Exploring substitutions in a minibinder for Competence/damage-inducible domain protein

The target is Competence/damage-inducible domain protein.

Target sequence: MKLRLPHAPYIGNKIALDLSNCGFVSLLHGIEGISKVAQNFIEEDIKEEMKIEEKAREILEENLDEIEFMRADEHQLFWKIKHKLAENEGFILNWEDRYNHLAHKILDELYEEDLIEYSTSETRVKNVIFKAIDGYIKIYNEIEDVVNEKISNYKRKIVFGSEEYDLIFDRLYQEELKKKGFL

Starting minibinder: NNMTPEERKSFMDVQVVYLANPDQDLPNISLRELYDYYREYRKEKGLEPHEVSVDEFFEWLKEKGR

Structure prediction before any mutation:
Amino acid sequence: MKLRLPHAPYIGNKIALDLSNCGFVSLLHGIEGISKVAQNFIEEDIKEEMKIEEKAREILEENLDEIEFMRADEHQLFWKIKHKLAENEGFILNWEDRYNHLAHKILDELYEEDLIEYSTSETRVKNVIFKAIDGYIKIYNEIEDVVNEKISNYKRKIVFGSEEYDLIFDRLYQEELKKKGFL
Amino acid sequence: NNMTPEERKSFMDVQVVYLANPDQDLPNISLRELYDYYREYRKEKGLEPHEVSVDEFFEWLKEKGR
């Protein structure tokens, strides 16, 4: 499960709300600034992974004839190249370590910009941010499964990956988010 | 293209490092040529596929590229 760019504003907003409600963090300039900082860090994290994947795809495409001749497993090769590229650039792919690191970066920036102050340990505040990210990712998995199942149960078959499928998916996805209180 | 499953697994790691490596000191060769050198390296050193160190292979390959 991985985050997409359209998810970043919702996660940023969730982070700001959870910090405001936790009882040990004071918001010095309201919610909007916190939400924007968090959104920006999440977006940059997503974009960095997208760049790594794009480079892995380019490498495969540039060598496709040789890869097919060698009868190499393209899916396995893509995944291994992606991991090697991430290692070379210091990008963390383990999602728990990745999002703990991201939560730390967000907290550091919020503190450096005087957007928050807190009366507890740095780790406890970072965990509020991490849990907001982690909780949102887990909800996306559940919502995706529900939405895909709903579409699969339509009387008219809608081809997975089609433009029509994507439009219906996005609408149903937003409806599920509202039901769960994230919109 | 008569790789054993053990060779295919071992050579996969060599391919990944070669394709993802920005290091410009490596020879500019095809993947097929890379495989031929991989087999030559193993024969020269008396190595089974699981004994191949990717780093040591590429150090050997750099010397070979003279």

All structures and binding changes described here are computed predictions rather than measurements.

Q: What does M12L/V16A do to binding?

A: It enhances predicted binding, and this variant becomes the running best. Both sites lie in the binder's first helix. L12 keeps methionine's contacts with target L77 and K80 and adds A72 and Q76. A16 still meets target K80 and I81, while binder V17 takes over the contact with K84. A smaller residue at 16 may let the helix settle better, though either substitution could be responsible.

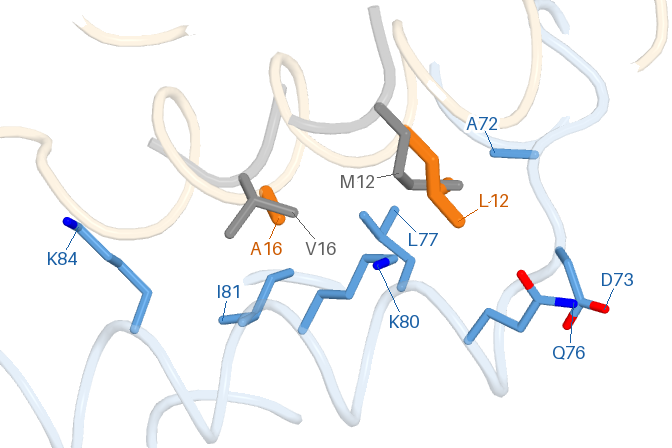
M12L/V16A beside target A72, Q76, L77, K80 and I81, with old side chains gray, new ones orange and target residues blue. The close-ups each come from a single predicted structure, whose polar contacts are dashed; the discussion ignores those that don't recur across predictions.

Q: Does the Q15I/A16W variant hold the target more tightly?

A: Seemingly not; its predicted grip loosens drastically. In the running best, binder Q15 grazes target M70, A72 and L77, and A16 sits against target K80 and I81. The variant cannot be placed reliably on the target. Tryptophan plausibly overfills alanine's space, although Q15I may contribute.

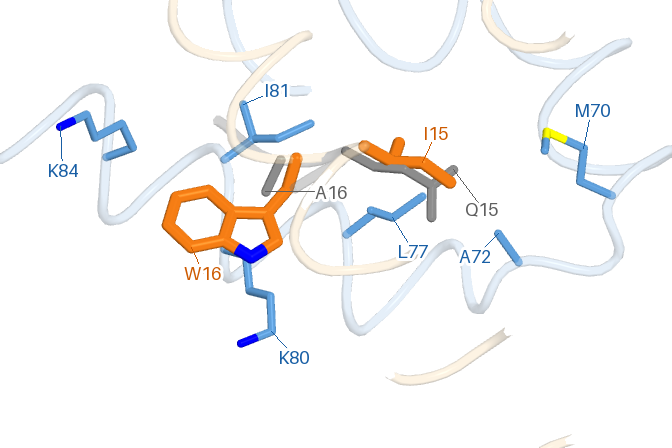
Q15I/A16W with target M70, A72, L77, K80 and I81.

Q: Is Q15M/D36A good or bad news for binding?

A: Good news: predicted binding rises, and both substitutions carry forward. In the first helix, M15 rests against target A72, which glutamine only brushed. A flexible, nonpolar chain probably suits this greasy patch better than an amide. Binder position 36, in the second helix, has no lasting target contact either way, making Q15M the likelier but unproven cause.

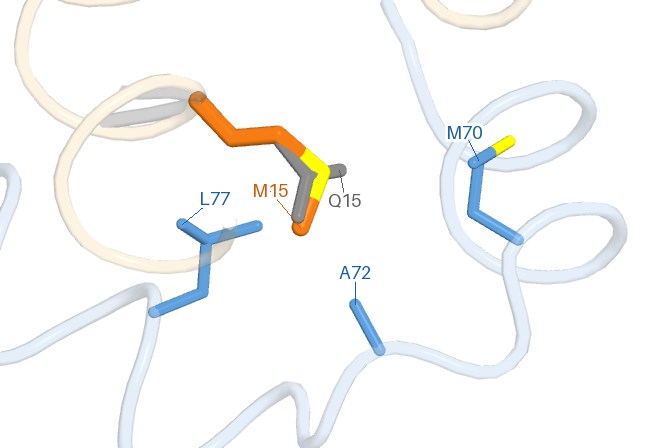
Q15M beside target M70, A72 and L77.

Q: If you try L12E/R32N, what outcome would you anticipate?

A: A decline in predicted binding. Binder E12 forms a salt bridge with target K80 and a hydrogen bond to the D73 backbone, but gives up leucine's packing against Q76 and L77. In the second helix, N32 still touches target F69 but lacks the backbone hydrogen bond to E66. The new polar bonds apparently do not repay these losses.

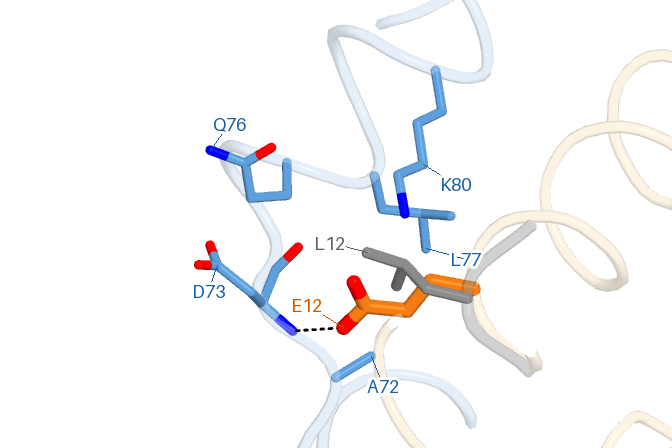
L12E among target A72, D73, Q76, L77 and K80.

Q: Is the binder improved by L12Q/D13T?

A: It appears not; modelled binding worsens sharply. Binder Q12 hydrogen-bonds to target Q76 and the D73 backbone, but again loses L77. Next door, T13 replaces aspartate's salt bridge to target K80 with a hydrogen bond. Giving up nonpolar packing and a charge pair together may explain the size of the drop.

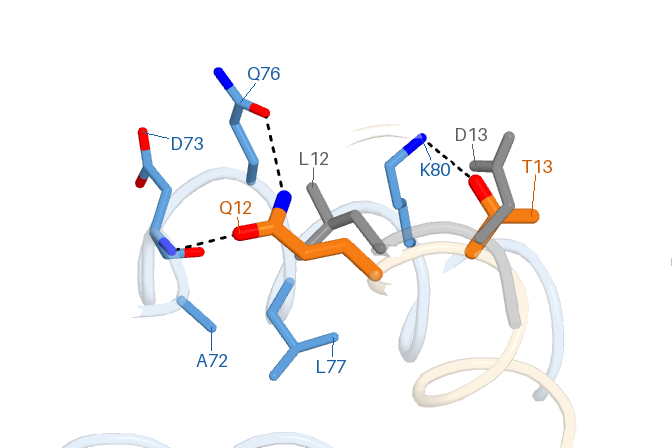
L12Q/D13T with target D73, Q76, L77 and K80.

Q: Would you expect K9A/Q24K/F58M to loosen or tighten the binder's hold?

A: It tightens the predicted hold, and all three substitutions join the running best. They sit in the first helix, a loop and the third helix, respectively, and none consistently touches the target before or after. Elsewhere, binder R8 gains packing against target R71, and binder M15 and R32 against target M70. Binder L19 and Y35 lose their packing against target N63 and M70, respectively. The effect seems indirect, and the contacts do not reveal its cause.

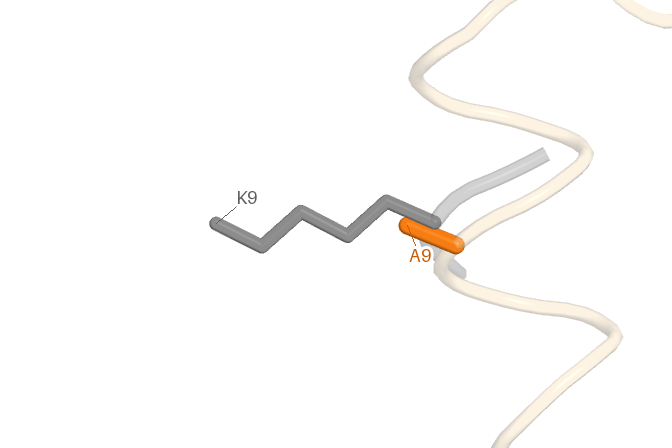
K9A on the binder, with no target residue near enough to draw.

Q: What does A16I/R32S do to binding?

A: It severely impairs predicted binding. Binder I16 touches target L77, K80 and K84 but loses I81, and binder L12 comes away from target Q76, L77 and K80. This suggests that the branched side chain props the helix off the surface. Binder S32 also gives up arginine's contacts with target F69 and M70, so the blame may be shared.

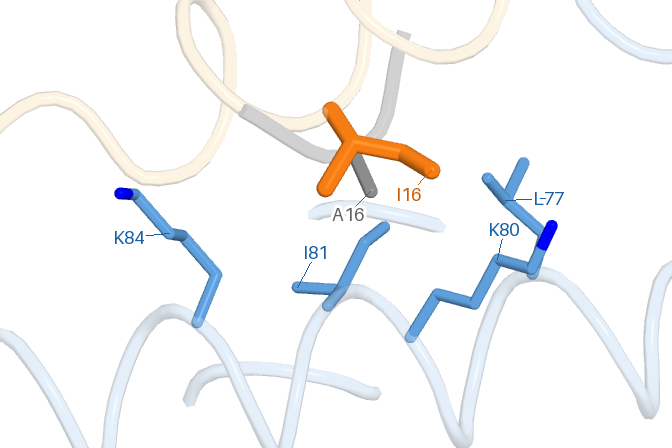
A16I beside target L77, K80, I81 and K84.

Q: Does the A16Y/R32H variant grip the target more tightly?

A: Seemingly not; its computed grip is far weaker. Binder H32 retains target F69 and M70 and adds E66. Binder Y16, however, trades target I81 for K84, and neighboring M15 loses target A72. With the contacts at 32 preserved, tyrosine's bulk is the stronger suspect.

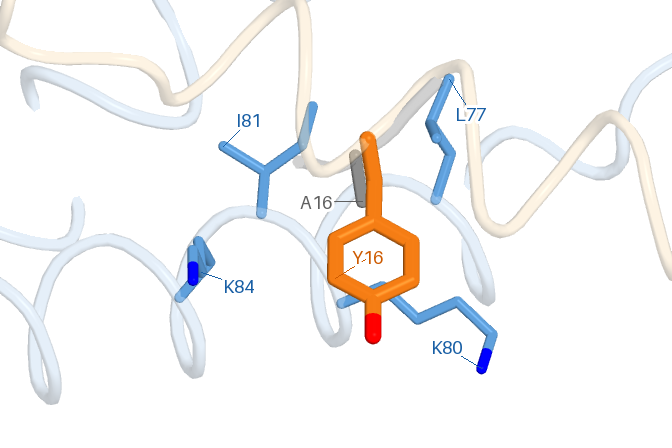
A16Y with target L77, K80, I81 and K84.

Q: Is N1W/A16Y good or bad news for binding?

A: Bad news: predicted binding suffers greatly. No dependable bound arrangement emerges, so there are no new contacts to read. Binder N1, at the start of the chain, only skims target R71 in the running best. A16Y has now fared badly with different partners, which points to crowding against target K80 and I81.

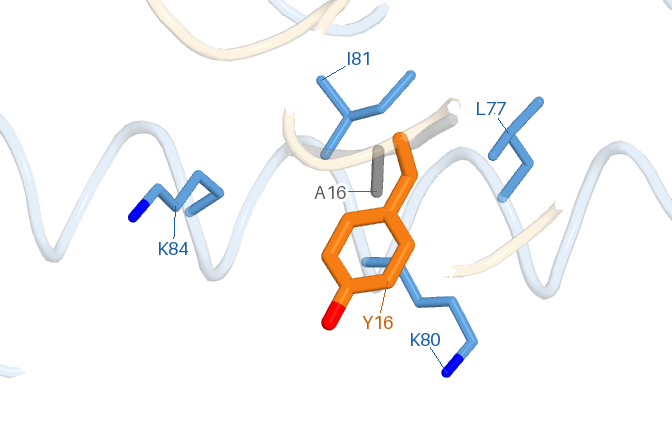
A16Y in this variant, near target L77, K80, I81 and K84.

Q: What would you anticipate from M3E/F11Y/L19M?

A: A steep decline in modelled binding. In the binder's opening loop, E3 loses methionine's contact with target M70. In the first helix, Y11 keeps that contact, and M19 adds target N63 and L77 to I59 and I81. Binder M15 and R32 also leave target M70, though Y35 gains it, and binder R8 stops packing against target R71. Thinner nonpolar cover around M70 may outweigh the gains, but no substitution is isolated.

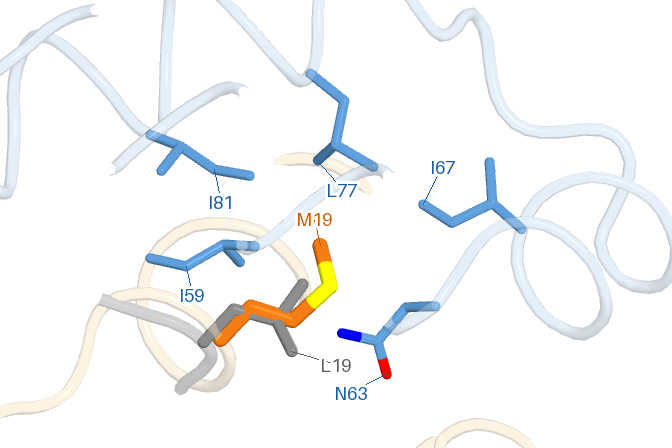
L19M among target I59, N63, I67, L77 and I81.

Q: Is the binder improved by F11K/P22L?

A: It appears not; predicted binding worsens. Binder K11 still lies against target M70 and hydrogen-bonds to its backbone, while loop residue L22 loses proline's faint touch on target N88. Binder N21 and R32 gain polar bonds to target N88 and E66, respectively, but binder M3 and M15 slip off M70. Phenylalanine's ring may help hold that nonpolar cluster together.

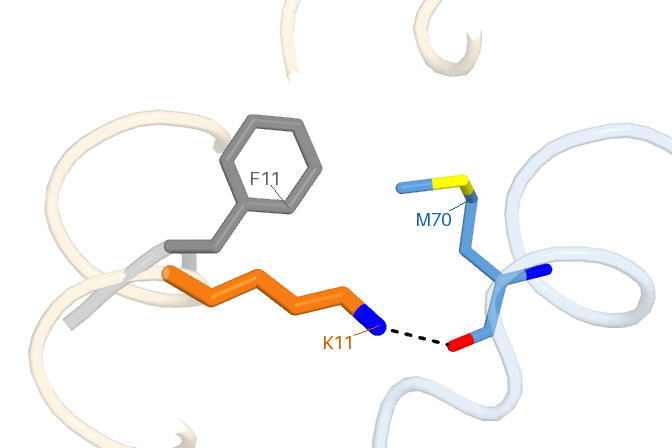
F11K next to target M70.

Q: Would you expect A16L/L31K to loosen or tighten the hold?

A: It loosens the predicted hold dramatically, leaving no trustworthy placement on the target. In the running best, second-helix L31 lies against target E66 and M70. Lysine could in principle pair with E66, but it also brings charge to a nonpolar contact. Leucine at binder position 16 may again be too large, so either substitution could be at fault.

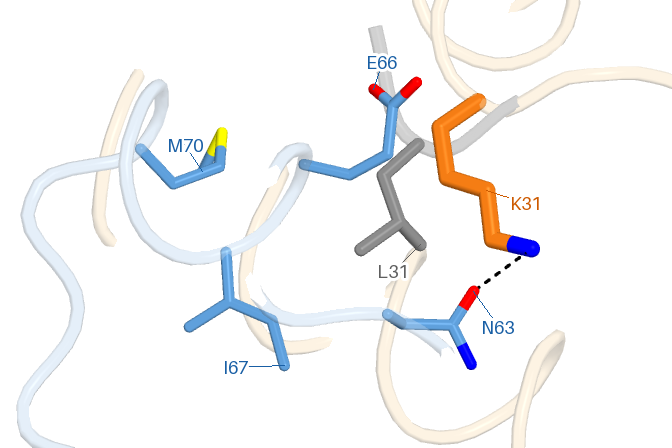
L31K with target N63, E66, I67 and M70.

Q: What does N28P/Y35L do to binding?

A: It leaves predicted binding about the same, so the running best stands. Binder loop position 28 has no regular target contact either way. Second-helix L35 sits against target M70, which tyrosine hardly reached, and binder R32 gains a salt bridge to target E66. Meanwhile, binder M15 loses target M70 and A72, so gains and losses may cancel.

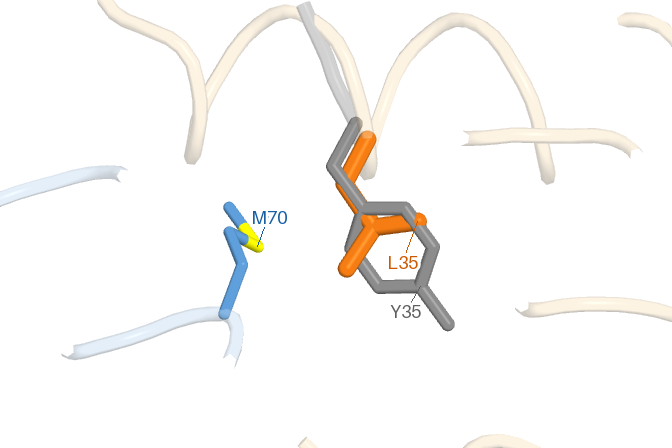
Y35L next to target M70.

Q: Does the F11I/A20I/S30R variant hold on more tightly?

A: Seemingly not; its modelled grip loosens. First-helix I20 adds target I81 to K84 and L85 but loses a backbone hydrogen bond to N88. Binder loop residue R30 leans on target E66, which serine only grazed. Binder I11, M3 and M15 all lose target M70, again suggesting that extra contacts elsewhere do not make up for uncovering it.

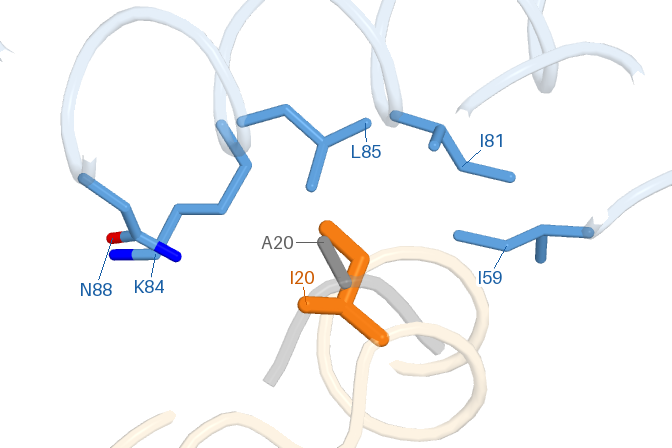
A20I among target I59, I81, K84, L85 and N88.

Q: Is A16M/A20F good or bad news for binding?

A: Bad news: predicted binding falls heavily, and the bound arrangement becomes uncertain. In the running best, binder A16 nestles against target K80 and I81, and A20 against target K84 and L85. These alanines are a turn apart on the same helix face, so enlarging both probably prevents a close approach.

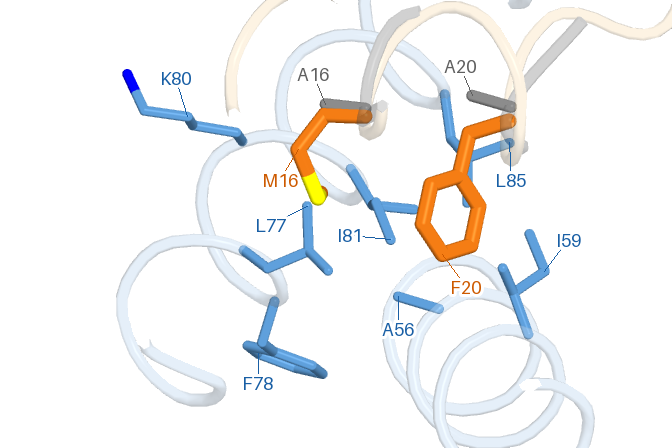
A16M/A20F laid onto the earlier design's pose, with target I59, L77, K80, I81 and L85.

The best design overall carries K9A/M12L/Q15M/V16A/Q24K/D36A/F58M. It is predicted to bind far better than the starting design, with a confidently modelled interface.

Final sequence: NNMTPEERASFLDVMAVYLANPDKDLPNISLRELYAYYREYRKEKGLEPHEVSVDEFMEWLKEKGR

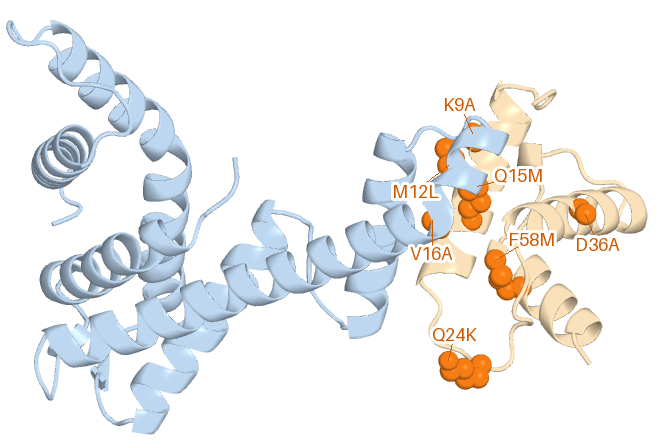
The final complex, with the target pale blue, the binder pale orange and side chains that differ from the start as orange spheres.

So what does this target want? The predictions favor a closely fitting, largely nonpolar face on the binder's first helix. Leucine at 12 covers target Q76, L77 and K80, methionine at 15 spans target M70, A72 and L77, and leucine at 19 meets target I59 and I81. Aspartate at 13 supplies a salt bridge to target K80. Alanine is favored at 16 and, on thinner evidence, at 20. Every variant that enlarges A16 fares far worse, though each carries another substitution too.

The predictions also favor surrounding target M70 with binder M3, F11, M15, L31 and the long chain of R32, while binder R8 hydrogen-bonds to the target backbone at M70 and R71. They argue against bulk at 16 and 20, polar residues at 12 and replacing F11, even when the variant gains new hydrogen bonds or salt bridges.